How does a small protein grip a surface where greasy side chains sit among charges of both signs? That was the problem posed by this site on EspC, an excreted virulence factor of the type VII (ESX) secretion system in Actinomycetes. A leucine and a tryptophan shared the site with arginines, acidic residues and a pair of threonines, and any polar group that a binder covered would have to give up some of its water.

The target sequence: MATDWADVVTRYRDGAELPSMPGARTLKVTGADDGYIYVSHRLWQDKITRAHLEKAMTLLDEGKMTRNYGDVIDHYRTYIADERPTTAATILKDLGYLD

The starting design, an 87-residue helical minibinder: SYEEEVKRRIELFKLLAKLIKKAKKLYGEGSPEVRRLRREVRRVGREIVRLIAAVNKEEALEAVYWMSDEVADDDFRNEMIEVVRRN

Every structure and every shift in binding described here came from computation, and none was checked by measurement.

In the starting model, the binder's Ile10, Ile52, Ala63 and Trp66 gathered around the target's Leu43 and Trp44. The binder's third helix also presented a row of acids, Glu59, Glu62, Asp69 and Glu70. Each trial made one replacement in the parent, meaning the best design up to that point.

From what the model said, the first replacement, W66M, likely had little effect on binding. On the binder's third helix, Trp66 had rested against the target's Trp44 and Arg84, with a hydrogen bond to Asp46 and a backbone hydrogen bond to Arg84. Methionine kept only the Trp44 contact. Some nearby packing was lost too, but the binder's Phe13 and Lys14 now reached target Trp44, and Lys14 paired with target Asp46, which may have compensated. The parent kept its tryptophan.

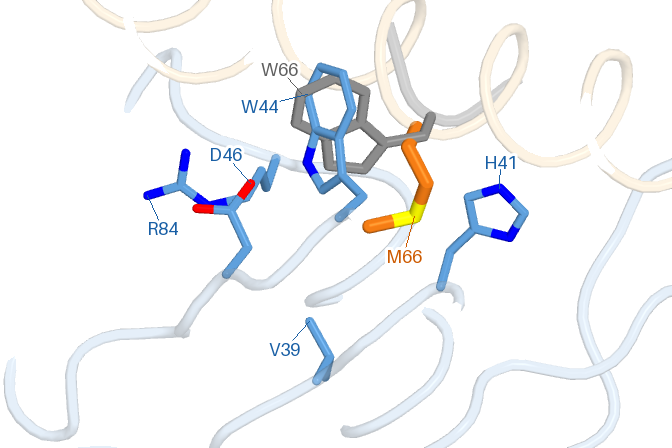
W66M, with the old side chain in gray, the new one in orange, and target residues including Trp44, Asp46 and Arg84 in blue. Each close-up shows one of several predicted models, with close polar atoms joined by dashes; some don't hold up in repeat predictions, and the text doesn't count them.

Modelled with the target, the E62Y variant seemed a far weaker binder. Glu62, also on the binder's third helix, had hydrogen-bonded to the target's His41 and leaned on Trp44. The variant could not be placed reliably on the target, so there were no trustworthy new contacts to explain the drop.

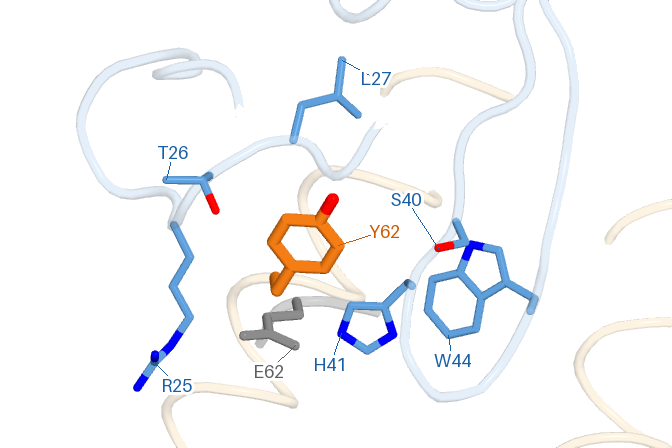
E62Y near target Arg25, His41 and Trp44.

The Y65D variant was predicted to perform better than the parent. Tyr65, on the binder's third helix, had simply lain against the target's Arg25. Aspartate kept that contact and added a salt bridge, suggesting that the arginine was better served by an opposite charge than by an aromatic ring. Y65D was carried forward.

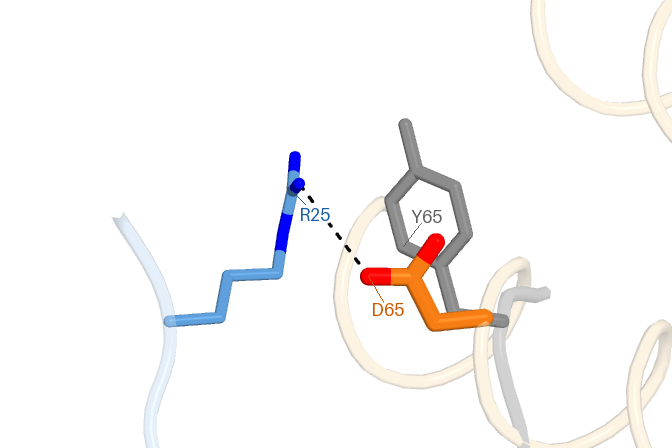
Y65D beside target Arg25.

The computed affinity of the R35K variant came out about even with that of the new parent. Neither arginine nor lysine at this spot on the binder's second helix made lasting contact with the target, and the charge was unchanged. The replacement was not kept.

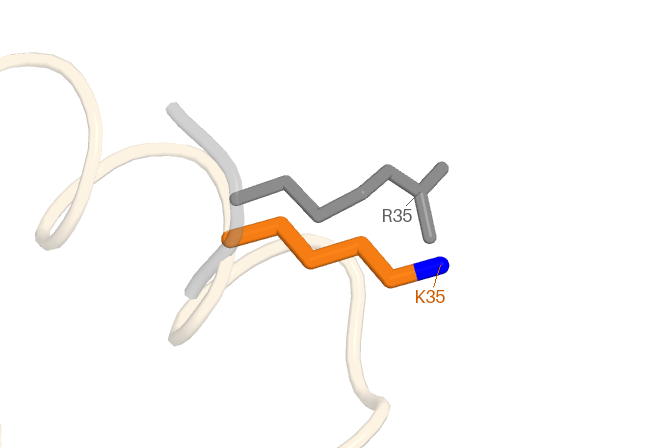
R35K, with no target residue close enough to draw.

A binder with K21R was also a comparable hit to the parent in the prediction. Lys21, on the binder's first helix, had touched the target's Asp82 and hydrogen-bonded to its backbone. Arginine exchanged that bond for a salt bridge to target Glu83, but brought its positive charge near target Arg84. That residue lost its contacts with binder Trp66 and gained a backbone bond to binder Asp69. Gains and losses may have cancelled, and the lysine stayed.

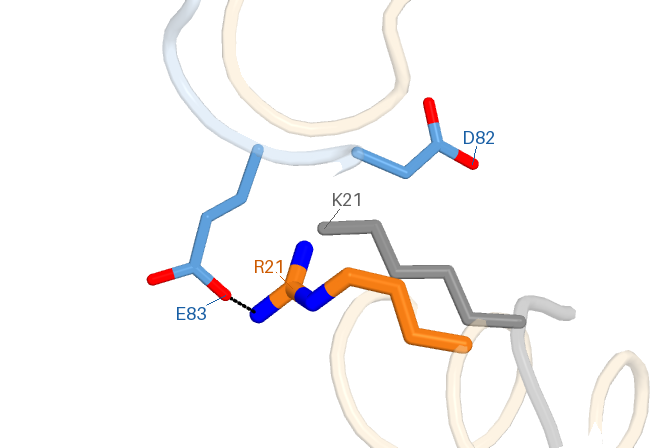
K21R next to target Asp82 and Glu83.

Once V55H was introduced, the modelled interaction strengthened. Neither valine nor histidine at this position on the binder's second helix held a steady contact with the target. A hydrogen bond appeared elsewhere, between binder Tyr2 and target Arg42, so the effect may have been indirect, though the contacts did not show how. V55H joined Y65D in the parent.

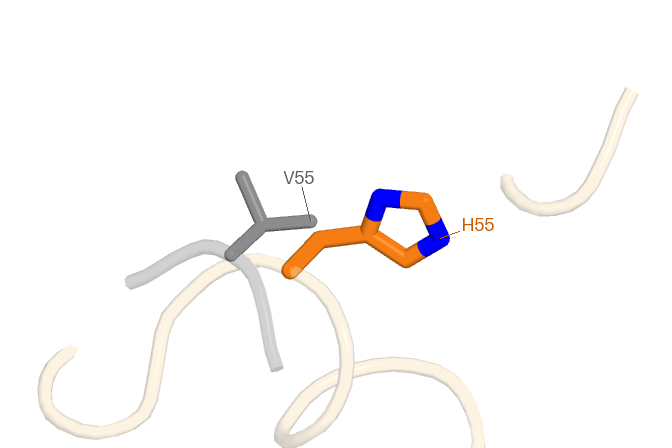
V55H, with no target residue near enough to be shown.

According to the model, D69N likely diminished binding by a large margin. On the binder's third helix, Asp69 had formed a salt bridge with the target's Arg84 and hydrogen bonds to both the side chains and the backbone of Thr86 and Thr87. Asparagine held on only to Thr86, and salt bridges elsewhere were lost as well. These threonines sit at the start of a target helix, where exposed backbone NH groups typically welcome a negative charge. That could explain why a neutral amide of nearly the same shape was such a poor substitute.

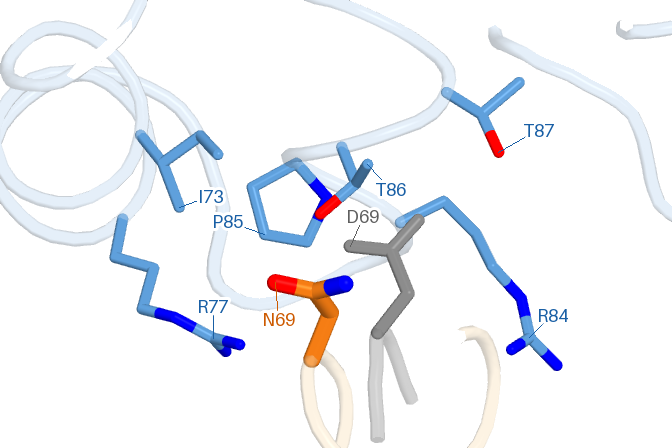
D69N among target Arg77, Arg84, Pro85, Thr86 and Thr87.

In the modelled complex, the E59D variant looked much weaker than the parent. Glu59, early in the binder's third helix, had lain against the target's His41 while pairing with Arg42. Aspartate kept the salt bridge but lost His41, and the binder's Tyr2 and Glu3 both let go of target Arg42, although some new packing appeared nearby. With the charge preserved, the likely cause was reach, since aspartate is shorter by one methylene group.

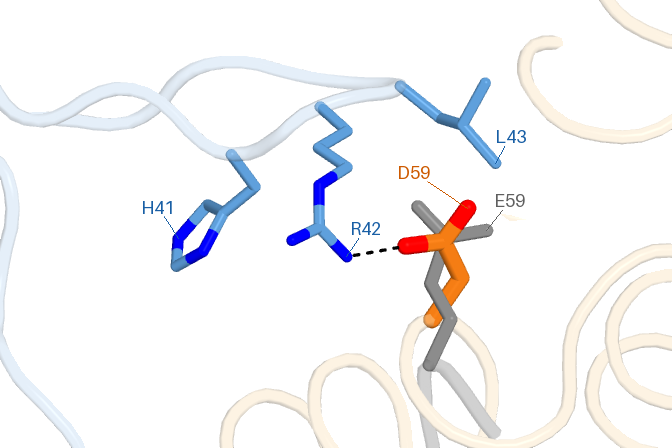
E59D alongside target His41, Arg42 and Leu43.

The D65N variant performed worse than the parent in the prediction. Binder Asp65 had been paired with target Arg25, whereas asparagine only grazed it. Because the two side chains are so close in size, this supported the idea that charge was what made aspartate useful here.

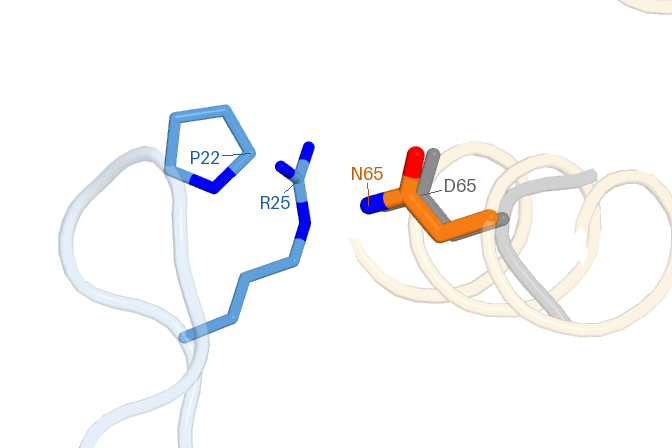
D65N with target Pro22 and Arg25.

The predicted affinity of the E62W variant came out far behind the parent's. Binder Glu62 had touched the target's Arg25 and Trp44 and hydrogen-bonded to His41. Tryptophan retained only the Arg25 contact, and binder Trp66 lost some of its hold on the target too. Taken with the tyrosine result, this suggested that a bulky ring could not stand in for a flexible acid that bonded to the histidine.

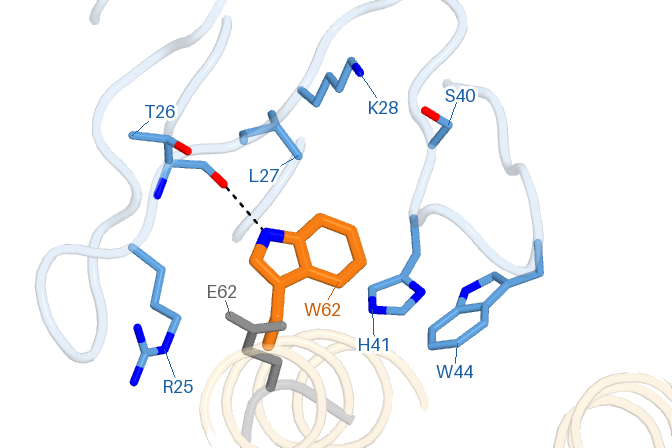
E62W shown with target Arg25, Ser40, His41 and Trp44.

A binder with E70I was computed to be a stronger hit than the parent. On the binder's third helix, Glu70 had made a salt bridge with target Arg84, but it also sat near the negative charge of target Asp46. Isoleucine removed that repulsion and nestled against the arginine. Binder Asp69 gained a backbone bond to the same arginine, and binder Ala72 took over from Lys21 in touching target Asp82. A salt bridge can apparently be worth giving up when it comes with a like-charged neighbor. E70I was carried forward.

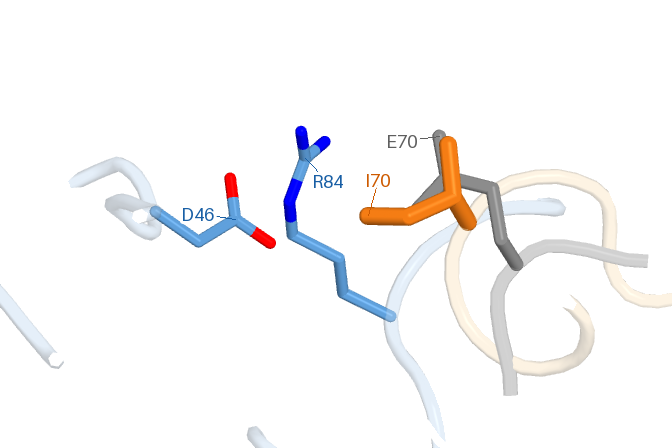
E70I near target Asp46 and Arg84.

With K18E introduced, the predicted interaction persisted much as before. Lys18, on the binder's first helix, had no stable partner on the target. Glutamate found none either, and its proximity to the like charge of target Glu83 carried no evident cost. The parent was left as it was.

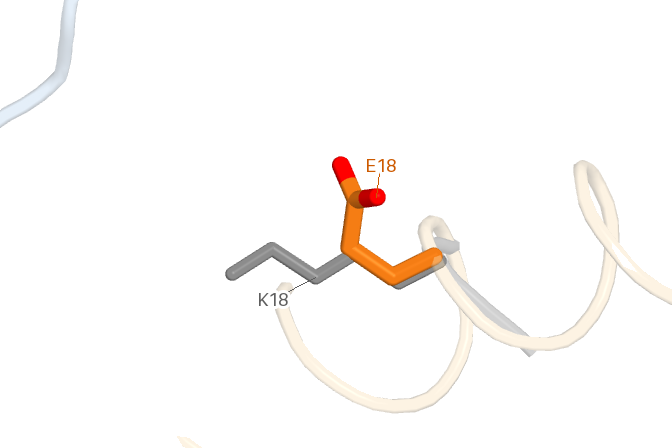
K18E, with no target residue within drawing distance.

The model indicated that I52Y likely weakened binding sharply. Ile52, on the binder's second helix, had made nonpolar contact with target Leu43. Tyrosine instead hydrogen-bonded to target Trp44, which also picked up contacts from binder Phe13 and Ile48. Meanwhile the binder's Tyr2 and Glu3 lost their bonds to target Arg42, and its Glu58 lost a salt bridge to target Arg25. The larger side chain may have disturbed the fit on which those polar pairs depended.

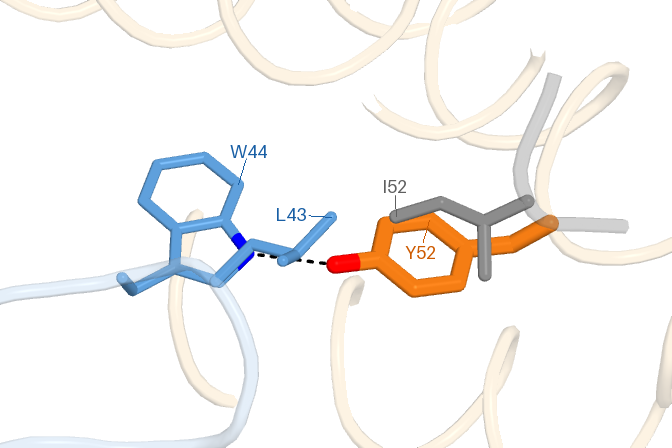
I52Y beside target Leu43 and Trp44.

Modelled in the complex, the D65F variant appeared to bind far more weakly. Phenylalanine lay against target Arg25, much as the original tyrosine had, but could not replace the salt bridge made by binder Asp65. Binder Glu58 also lost its pairing with that arginine, and binder Tyr2 its bond to target Arg42. Tyrosine, asparagine and phenylalanine had all trailed aspartate, pointing again to charge.

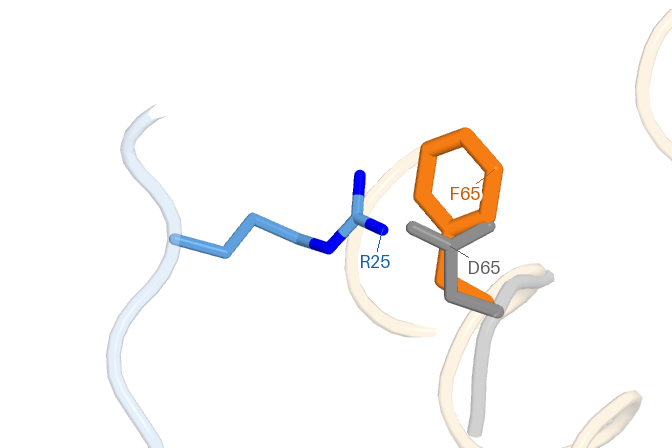
D65F next to target Arg25.

The D69Y variant was predicted to perform far worse than the parent. The hydrogen bonds from binder Asp69 to target Thr86 and Thr87 vanished, and tyrosine rested on target Glu83 and Arg84 instead. The binder shifted on the target, making some new contacts but losing others, including the bond from its Lys14 to the backbone of target Gln45. The ring probably could not fit the small polar niche that the carboxylate had occupied.

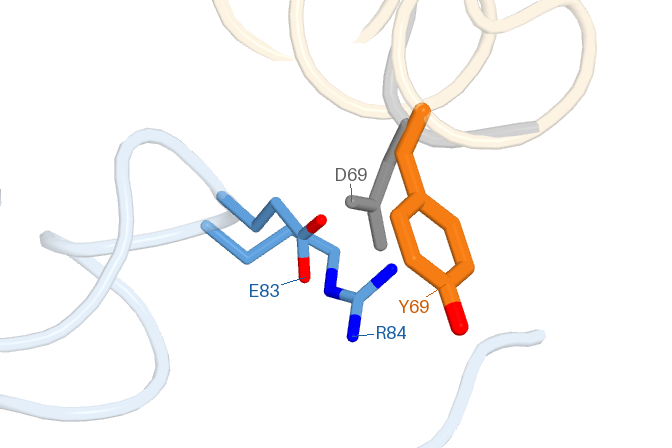
D69Y near target Glu83 and Arg84, with the old binder laid onto the new pose.

D69N was then tried in the parent that carried E70I, and its computed affinity again came out far behind. Asparagine kept the backbone bond to target Arg84 and still touched Arg84 and Thr86, but it made no hydrogen bonds to either threonine. In this parent, binder Asp69 had no salt bridge with the arginine to lose, so the threonine bonds were the likeliest reason that aspartate mattered.

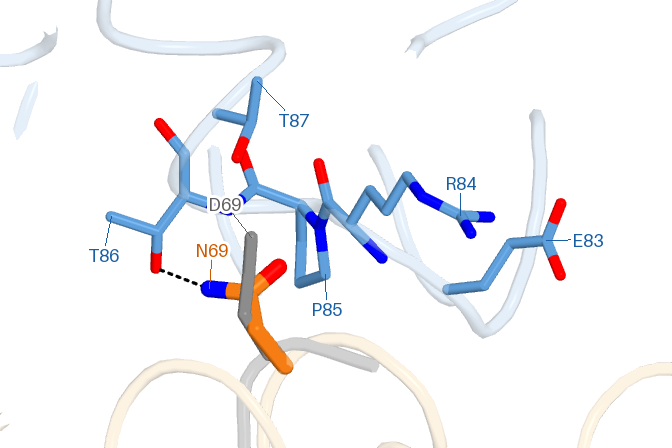
D69N with target Glu83, Arg84, Pro85, Thr86 and Thr87.

The best design overall was V55H/Y65D/E70I. It was predicted to be a far better binder than the starting design, and its interface was modelled with confidence.

Its sequence: SYEEEVKRRIELFKLLAKLIKKAKKLYGEGSPEVRRLRREVRRVGREIVRLIAAHNKEEALEAVDWMSDIVADDDFRNEMIEVVRRN

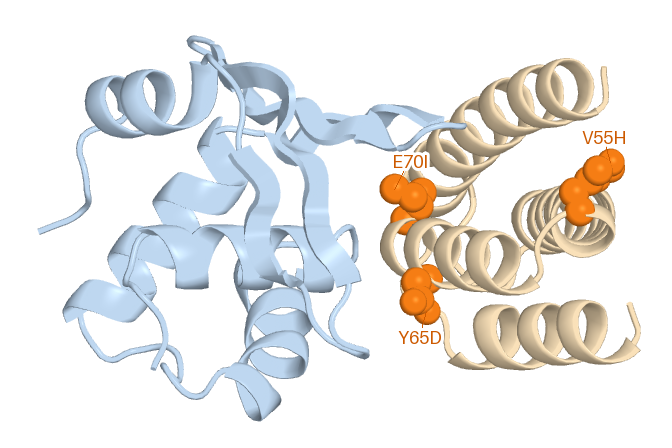
The final complex, with the target in pale blue, the binder in pale orange and the V55H/Y65D/E70I side chains as orange spheres.

For this target, the predictions favored precisely placed acids along the binder's third helix. Position 69 called for aspartate to meet target Thr86 and Thr87, and position 65 for aspartate to pair with target Arg25, alongside binder Glu58. Glutamate was preferred at 59 and 62, facing target Arg42 and His41. At binder position 70, close to target Asp46, a nonpolar isoleucine against target Arg84 did better than another acid.

The favored design also covered the target's Leu43 and Trp44 with the binder's nonpolar Val6, Ile10, Ile52, Ala63 and Trp66, and methionine had been tolerated at 66. Histidine at binder position 55 helped for reasons that remained unclear, while the replacements at 18, 21 and 35 made little difference. The changes to avoid, going by the predictions, were neutralizing the binder's Asp65 or Asp69, shortening its Glu59, and putting an aromatic ring at 52, 62, 65 or 69.